A histidine on a beta strand, flanked by helices and loops, marked the binding site on the target, a Fru family PTS system IIA component from Petrotogaceae. The starting design was a 70-residue minibinder that faced this site with two helices. All structures were modeled, and all binding outcomes were predicted from them rather than measured.

Target sequence: MSLFDEKLIFLDYESKNKKDILKNLSKELENMGYVDSYKNFSKAVLEREKHSTTGIGFNIAIPHGKSSSVHEPFVVLAKPKKSLEWESLDDEPVDMIFLIGVPEKSADEHLKILQKLSVNLMDEKFRENLKNAESKEEILNLVKNIE

Starting binder sequence: NPPDPDVVDQFKALLFILQQRHAKGLMNPGFKRLARLTYRQVKEVKAEHPDSKDLQQLRREFEQLVRETQ

Folding the sequences together gives this model.
């Protein structure tokens, strides 16, 4: 099963701040049936954010949550309309977000997803291609082989 | 008082990538800075979870990485 789906790619996404975009993306996920409860999922993601930043540098964040509201792993790719403060490791704002959801009993799968995503996102050419992409189809073609 | 396993997983993923880049001689100044900043975060989180074997190991490995890539 693919981690990425064109329906989970959001471009020019209007948002006020970190909490706002994570809550609104969780609502999108609920509306599409990827999570049972946006409140439970966004709570899990925001609780994780409290412990240490998911802003890994290079204008990228990888927020994530394990929740009983998630039945299959997924990754949301969002490009917010304006850069967002994320308290990132390199003190830079975020302009690309990979929101990861996994079922509550998926410890090994969660680490594997984080590793594969991070390996690709630390590749400068891959990051530039994603940042320059102008359509969901173009982005999907770039990310579909990460899994 | 164990740490959040998702936080530990993120530290492990970052360590993995940075170690691979170091082994290949691909640690530019930006990645060296990322290693130092992540090391600082590991120490801060470890202070809140002093009995965590995972954080103790991560602290040692990041310290080694930072020392080798100064």
């Amino acid at each position: 099963m693919s981690l990425f789906d064109e329906k989970l790619i959001f471009l020019d996404y209007e948002s006020k701040n970190k909490k706002d975009i994570l809550k609104n993306l969780s609502k999108e996920l609920e509306n599409m049936g990827y999570v049972d409860s946006y409140k439970n999922f966004s709570k899990a993601v925001l609780e994780r954010e409290k412990h240490s930043t998911t802003g890994i540098g290079f204008n990228i964040a990888i927020p994530h949550g394990k929740s009983s509201s998630v039945h299959e792993p997924f990754v949301v790719l969002a490009k917010p309309k304006k850069s967002l403060e994320w308290e990132s490791l390199d003190d830079e704002p975020v302009d690309m977000i990979f929101l990861i959801g996994v079922p509550e009993k998926s410890a090994d799968e969660h680490l594997k997803i984080l590793q594969k995503l991070s390996v690709n996102l630390m590749d400068e050419k891959f990051r530039e291609n994603l940042k320059n992409a102008e359509s969901k189809e173009e982005i999907l073609n770039l990310v579909k082989n990460i899994e | 008082n164990p740490p959040d396993p998702d936080v530990v997983d993120q530290f492990k993923a970052l360590l993995f990538i940075l170690q691979q880049r170091h082994a290949k001689g691909l640690m530019n100044p930006g990645f060296k800075r990322l290693a130092r900043l992540t090391y600082r975060q590991v120490k801060e989180v470890k202070a809140e979870h002093p009995d965590s074997k995972d954080l103790q190991q991560l602290r040692r490995e990041f310290e080694q990485l930072v020392r080798e890539t100064q």

Each mutant was built on and compared with the reference, the best design up to that point, beginning with the starting binder. All substitutions were in the binder.

The predicted effect of p.Gln41Glu, in helix 2, was strongly favorable for binding. Gln41 had rested against target Leu89; the glutamate kept that contact and added a hydrogen bond to target Ser52, while binder Leu37 gained a contact with target Asp90. A carboxylate accepts hydrogen bonds more strongly than an amide of similar size, which may explain its advantage beside the serine. This mutant became the reference.

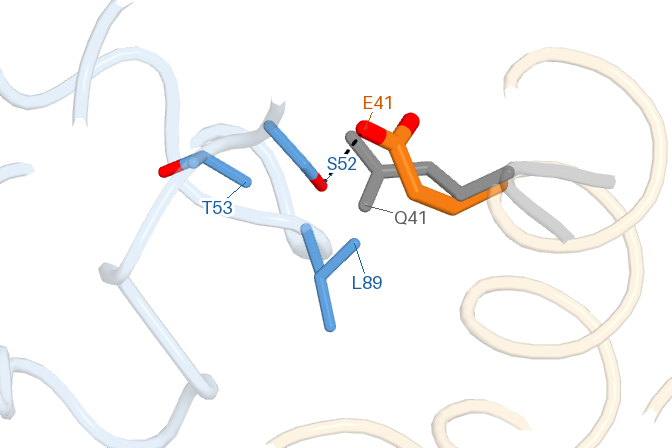
The p.Gln41Glu site, with the old side chain in gray, the new one in orange, and target Ser52, Thr53 and Leu89 in blue. Here and below, any dashes link polar atoms that lie close in one sampled model; the text goes by what most predictions agree on, which may be fewer bonds.

The helix 1 mutant p.Val7Gln was predicted to bind far less tightly than the reference. Val7 had nestled against target Arg48, His51 and Ser52, whereas the mutant could not be placed reliably on the target. A compact, nonpolar side chain probably fitted among these residues better than a longer, polar one, and valine was retained.

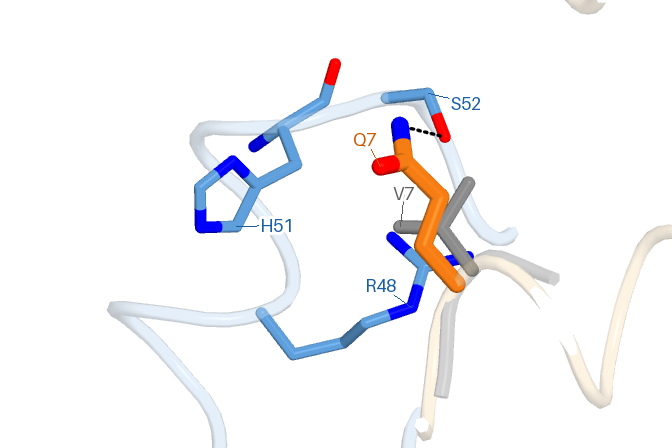
Close-up of p.Val7Gln with target Arg48, His51 and Ser52.

For p.Asp4Ser, in the loop before helix 1, the computed verdict was detrimental. Both aspartate and serine lay against target His51, so the contacts did not explain the difference. Loss of a negative charge near target Arg48 was one possible cause. Asp4 was kept.

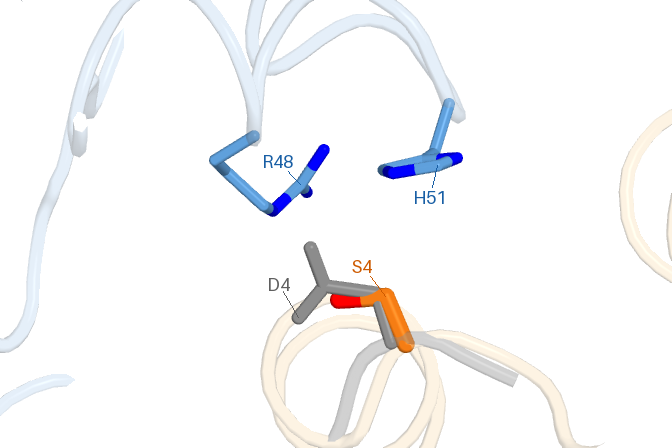
The p.Asp4Ser substitution beside target Arg48 and His51.

The modeled effect of p.Asp9Met, in helix 1, was unfavorable for binding. Asp9 had formed a hydrogen bond to target His110 and touched Leu111. Methionine reached target Leu111 and Leu114 but gave up the hydrogen bond. Binder Gln10 also lost contact with target Ile62, and binder Ala13 with target Leu114 and Gln115. The longer side chain appeared to gain nonpolar contact at the expense of the helix's overall fit, and it was not adopted.

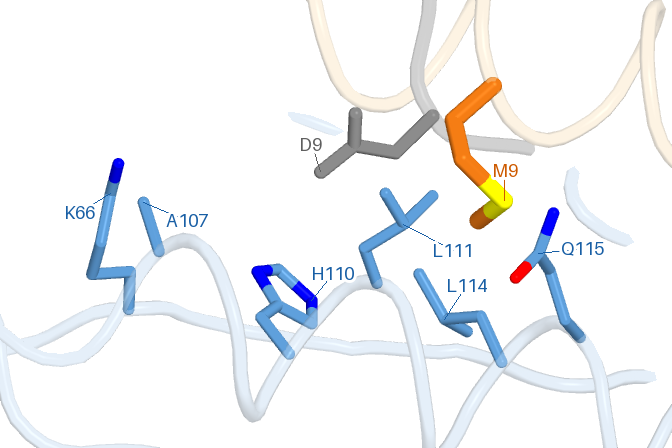
View of p.Asp9Met among target residues including His110, Leu111, Leu114 and Gln115.

With p.Phe11Asn in helix 1, the complex was expected to be less tight than that of the reference. Phe11 had only grazed target Ser52, and asparagine made no lasting target contact. Binder Arg21 gained a hydrogen bond to the backbone of target Met122, but binder Leu37 lost contact with target Leu89. Given its marginal role at the interface, the aromatic ring may have mattered mainly for the binder's own packing. The reference was unchanged.

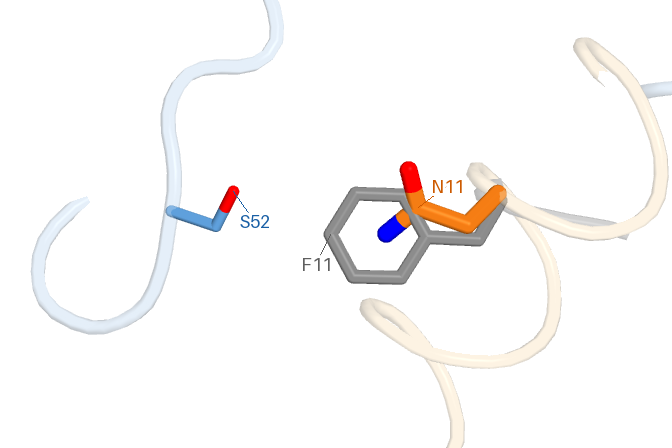
Close-up of p.Phe11Asn with target Ser52.

Modeling judged p.Arg40Met, in helix 2, strongly detrimental. Arg40 had made only glancing contact with target Leu89, yet the mutant had no well-defined binding position. So small a contact did not account for the size of the effect, which may have involved the lost charge or interactions within the binder. Arginine stayed.

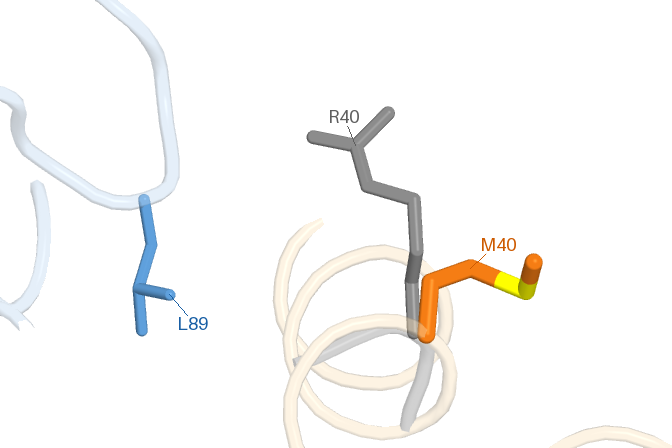
The p.Arg40Met mutant laid onto the earlier design's pose, beside target Leu89.

The predicted effect of p.Asp9Trp + p.Phe31Arg, one substitution in each helix, was strongly unfavorable for binding. In the reference, Asp9 was hydrogen-bonded to target His110 and Phe31 lay against target Phe58 and Met122. No dependable arrangement emerged for the mutant. Either a bulky ring replacing a short polar group or a charge entering a hydrophobic patch could have been responsible, but their contributions were not separated. Neither was carried forward.

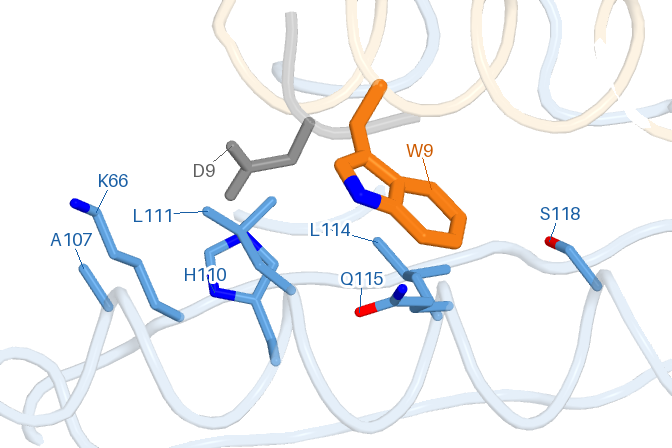
The p.Asp9Trp substitution among target residues including Lys66, His110, Leu111 and Leu114.

The helix 2 mutant p.Val45Met was computed to bind less tightly than the reference. Valine and methionine alike only brushed target His51 and Ser52, so the extra length added no contact and the interface offered no clear reason for the decline. Val45 was retained.

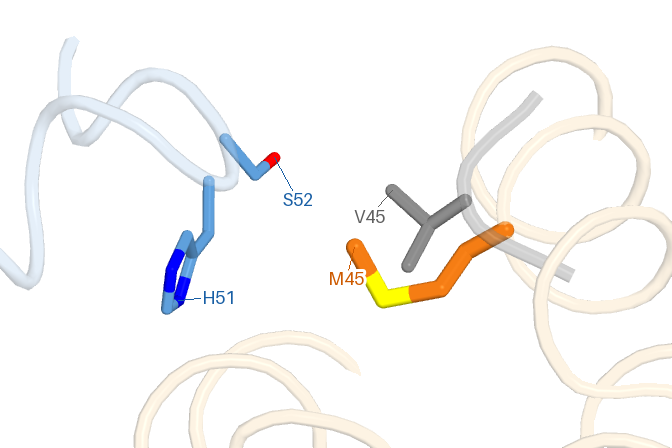
View of p.Val45Met with target His51 and Ser52.

For p.Asp9Leu, the predicted verdict was strongly detrimental. Like methionine, leucine contacted target Leu111 and Leu114 and forfeited the hydrogen bond to target His110. Binder Ala13 again lost target Leu114 and Gln115, and binder Asp6 lost target His110, although binder Leu34 gained target Phe58. Together, the two single mutants suggested that position 9 was better served by a short hydrogen-bonding side chain, despite the neighboring target leucines. Aspartate remained.

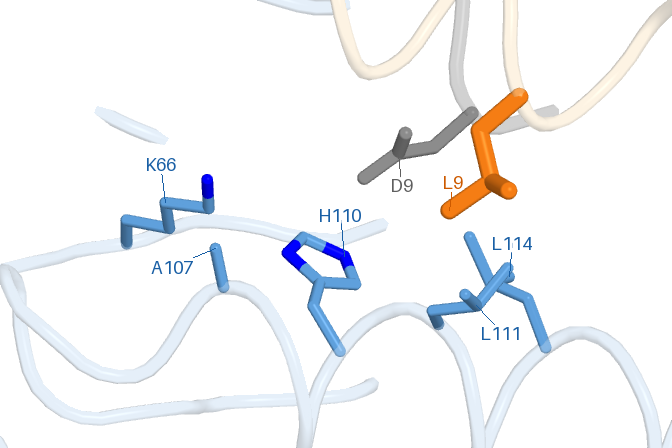
Close-up of p.Asp9Leu with target Lys66, Ala107, His110, Leu111 and Leu114.

The computed effect of p.Glu41Phe, in helix 2, was strongly unfavorable for binding. Glu41 had combined a hydrogen bond to target Ser52 with packing against Leu89, and the mutant's placement on the target was uncertain. Phenylalanine might suit a leucine neighbor, but its bulky ring cannot replace that hydrogen bond. Glutamate's lead over both glutamine and phenylalanine pointed to the importance of the polar interaction, and it was kept.

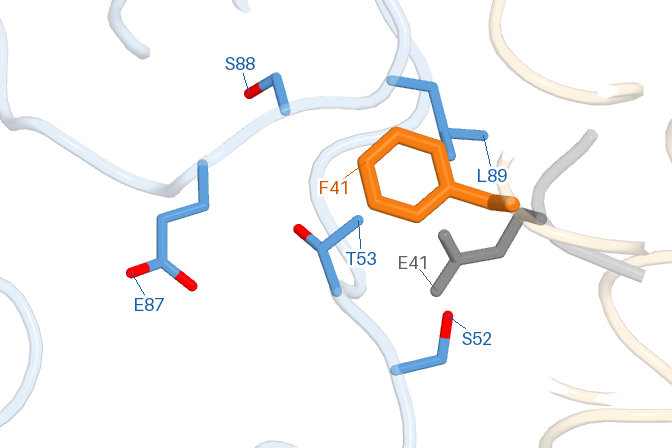
The p.Glu41Phe substitution with target Ser52, Thr53, Glu87, Ser88 and Leu89.

The mutant p.Asn28Leu + p.Arg33Leu was predicted to bind less tightly than the reference. Asn28, in the loop between the helices, had been hydrogen-bonded to target Glu124, and Arg33, in helix 2, had leaned on target Asp90. Neither leucine held a consistent target contact, and binder Phe16 lost target Val119. Nonpolar side chains were probably poor partners for these acidic residues, although the loss could not be assigned to either substitution alone. Both were discarded.

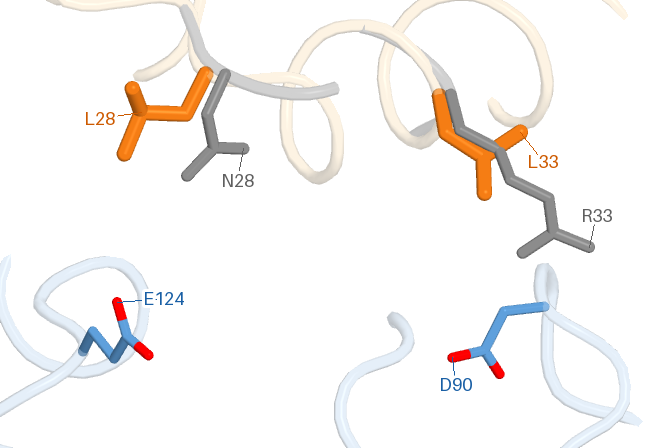
View of p.Asn28Leu + p.Arg33Leu with target Asp90 and Glu124.

Modeling judged p.Ile17Ala, in helix 1, strongly beneficial. Despite its smaller size, alanine kept the contacts that isoleucine had made with target Ser118, Val119 and Met122. Binder Leu18 now reached target Met122, binder Arg21 formed a hydrogen bond to that residue's backbone, and binder Leu34 exchanged target Leu89 for Phe58. Removing the branched side chain plausibly let the helix settle closer and brought its neighbors into contact. This mutant, which also carried Glu41, became the reference.

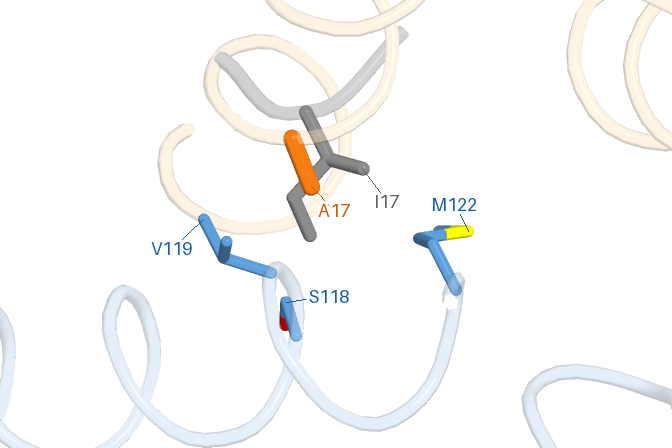
Close-up of p.Ile17Ala with target Ser118, Val119 and Met122.

The predicted effect of p.Arg21Glu, in helix 1, was roughly neutral for binding. Glutamate lost the hydrogen bond to the backbone of target Met122 but still lay against that residue. Tolerance of a charge reversal suggested that neither the bond nor the positive charge contributed much on balance. With no clear gain, Arg21 was retained.

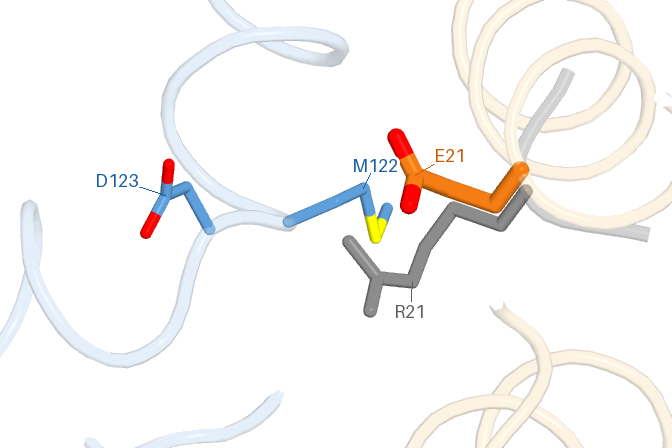
The p.Arg21Glu substitution beside target Met122 and Asp123.

With p.Phe31Leu + p.Thr38Val, both in helix 2, the complex was expected to be far less tight than that of the reference. Phe31 had contacted target Phe58, Met122 and Glu124, whereas Thr38 had scarcely reached target Leu89. The mutant yielded no reliable bound structure. Loss of the aromatic ring was a plausible cause, but an effect of removing the threonine hydroxyl could not be excluded. The reference stood.

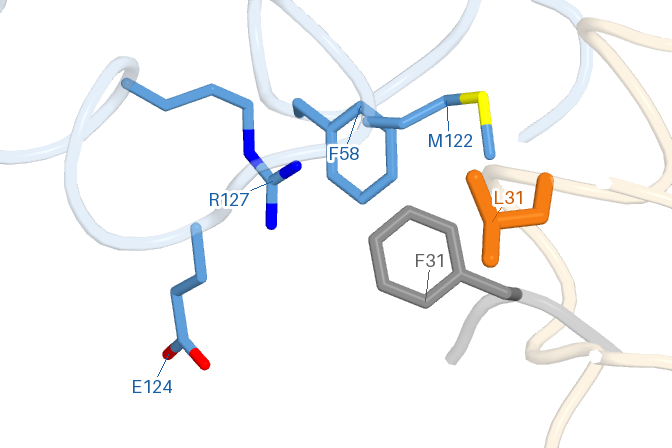
View of p.Phe31Leu with target Phe58, Met122, Glu124 and Arg127.

For p.Asp6Gly + p.Glu44Arg, the computed verdict was beneficial. In helix 1, Asp6 had contacted target Arg48, His64, Lys66 and His110, forming a salt bridge with the lysine; glycine preserved only the backbone hydrogen bond to target His64. In helix 2, Glu44 had made no persistent target contact, whereas arginine donated a hydrogen bond to the backbone of target His51. The gain may have come from this new bond, from relief of crowding at position 6, or from both, since neither substitution was tested alone. The pair entered the reference.

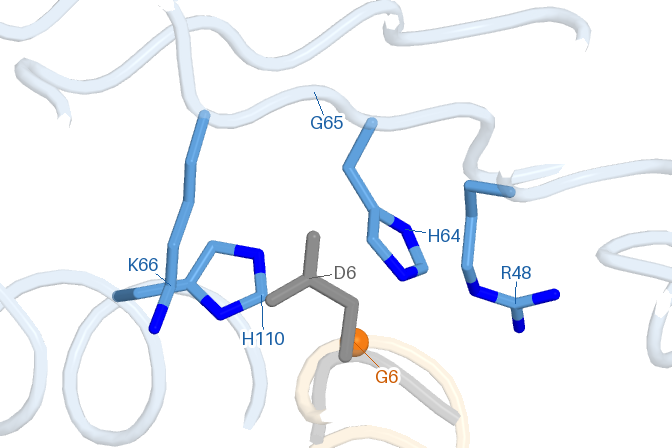
Close-up of p.Asp6Gly with target Arg48, His64, Gly65, Lys66 and His110.

The helix 1 mutant p.Lys12Met was predicted to bind about as tightly as the reference. Both side chains rested on target Leu111, suggesting that lysine used its aliphatic stem for this contact and that methionine served equally well. Lys12 was kept.

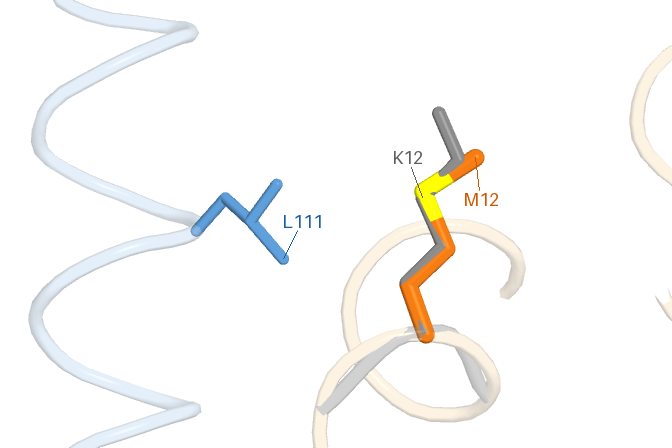
The p.Lys12Met substitution beside target Leu111.

The best design overall carried p.Asp6Gly + p.Ile17Ala + p.Gln41Glu + p.Glu44Arg. It was predicted to bind far better than the starting binder, and its interface was modeled with confidence.

Final binder sequence: NPPDPGVVDQFKALLFALQQRHAKGLMNPGFKRLARLTYREVKRVKAEHPDSKDLQQLRREFEQLVRETQ

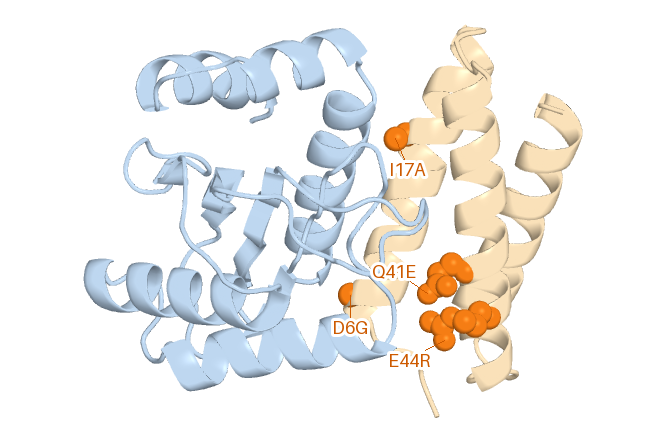
The whole final complex, with the target in pale blue, the binder in pale orange and side chains that differ from the start as orange spheres.

Taken together, the predictions favored a closely seated helix 1 with polar contacts near its start and nonpolar contacts farther along. Binder Asp4 and a compact Val7 lay against target Arg48 and His51, and a short, acidic Asp9 bonded to target His110. Binder Gln10, which was never varied, bonded to target Arg48 and the Thr53 backbone. At position 17, a small side chain was preferred opposite target Ser118, Val119 and Met122, while positions 12 and 21 each tolerated another long side chain. In helix 2, the favored design kept an aromatic Phe31 against target Phe58 and Met122 and offered the Glu41 carboxylate to target Ser52. Binder Gly6 and Arg44 were favored as a pair.

The predictions argued against hydrophobic replacements for the hydrogen-bonding residues at binder positions 9 and 41, a longer polar residue at 7 and branched bulk at 17. Evidence against replacing binder Phe31, or placing leucines opposite target Asp90 and Glu124, came only from paired substitutions. Binder Phe11, Arg40 and Val45 were also preferred to the replacements tried, so sparse contact with the target did not mean that a position was free to change.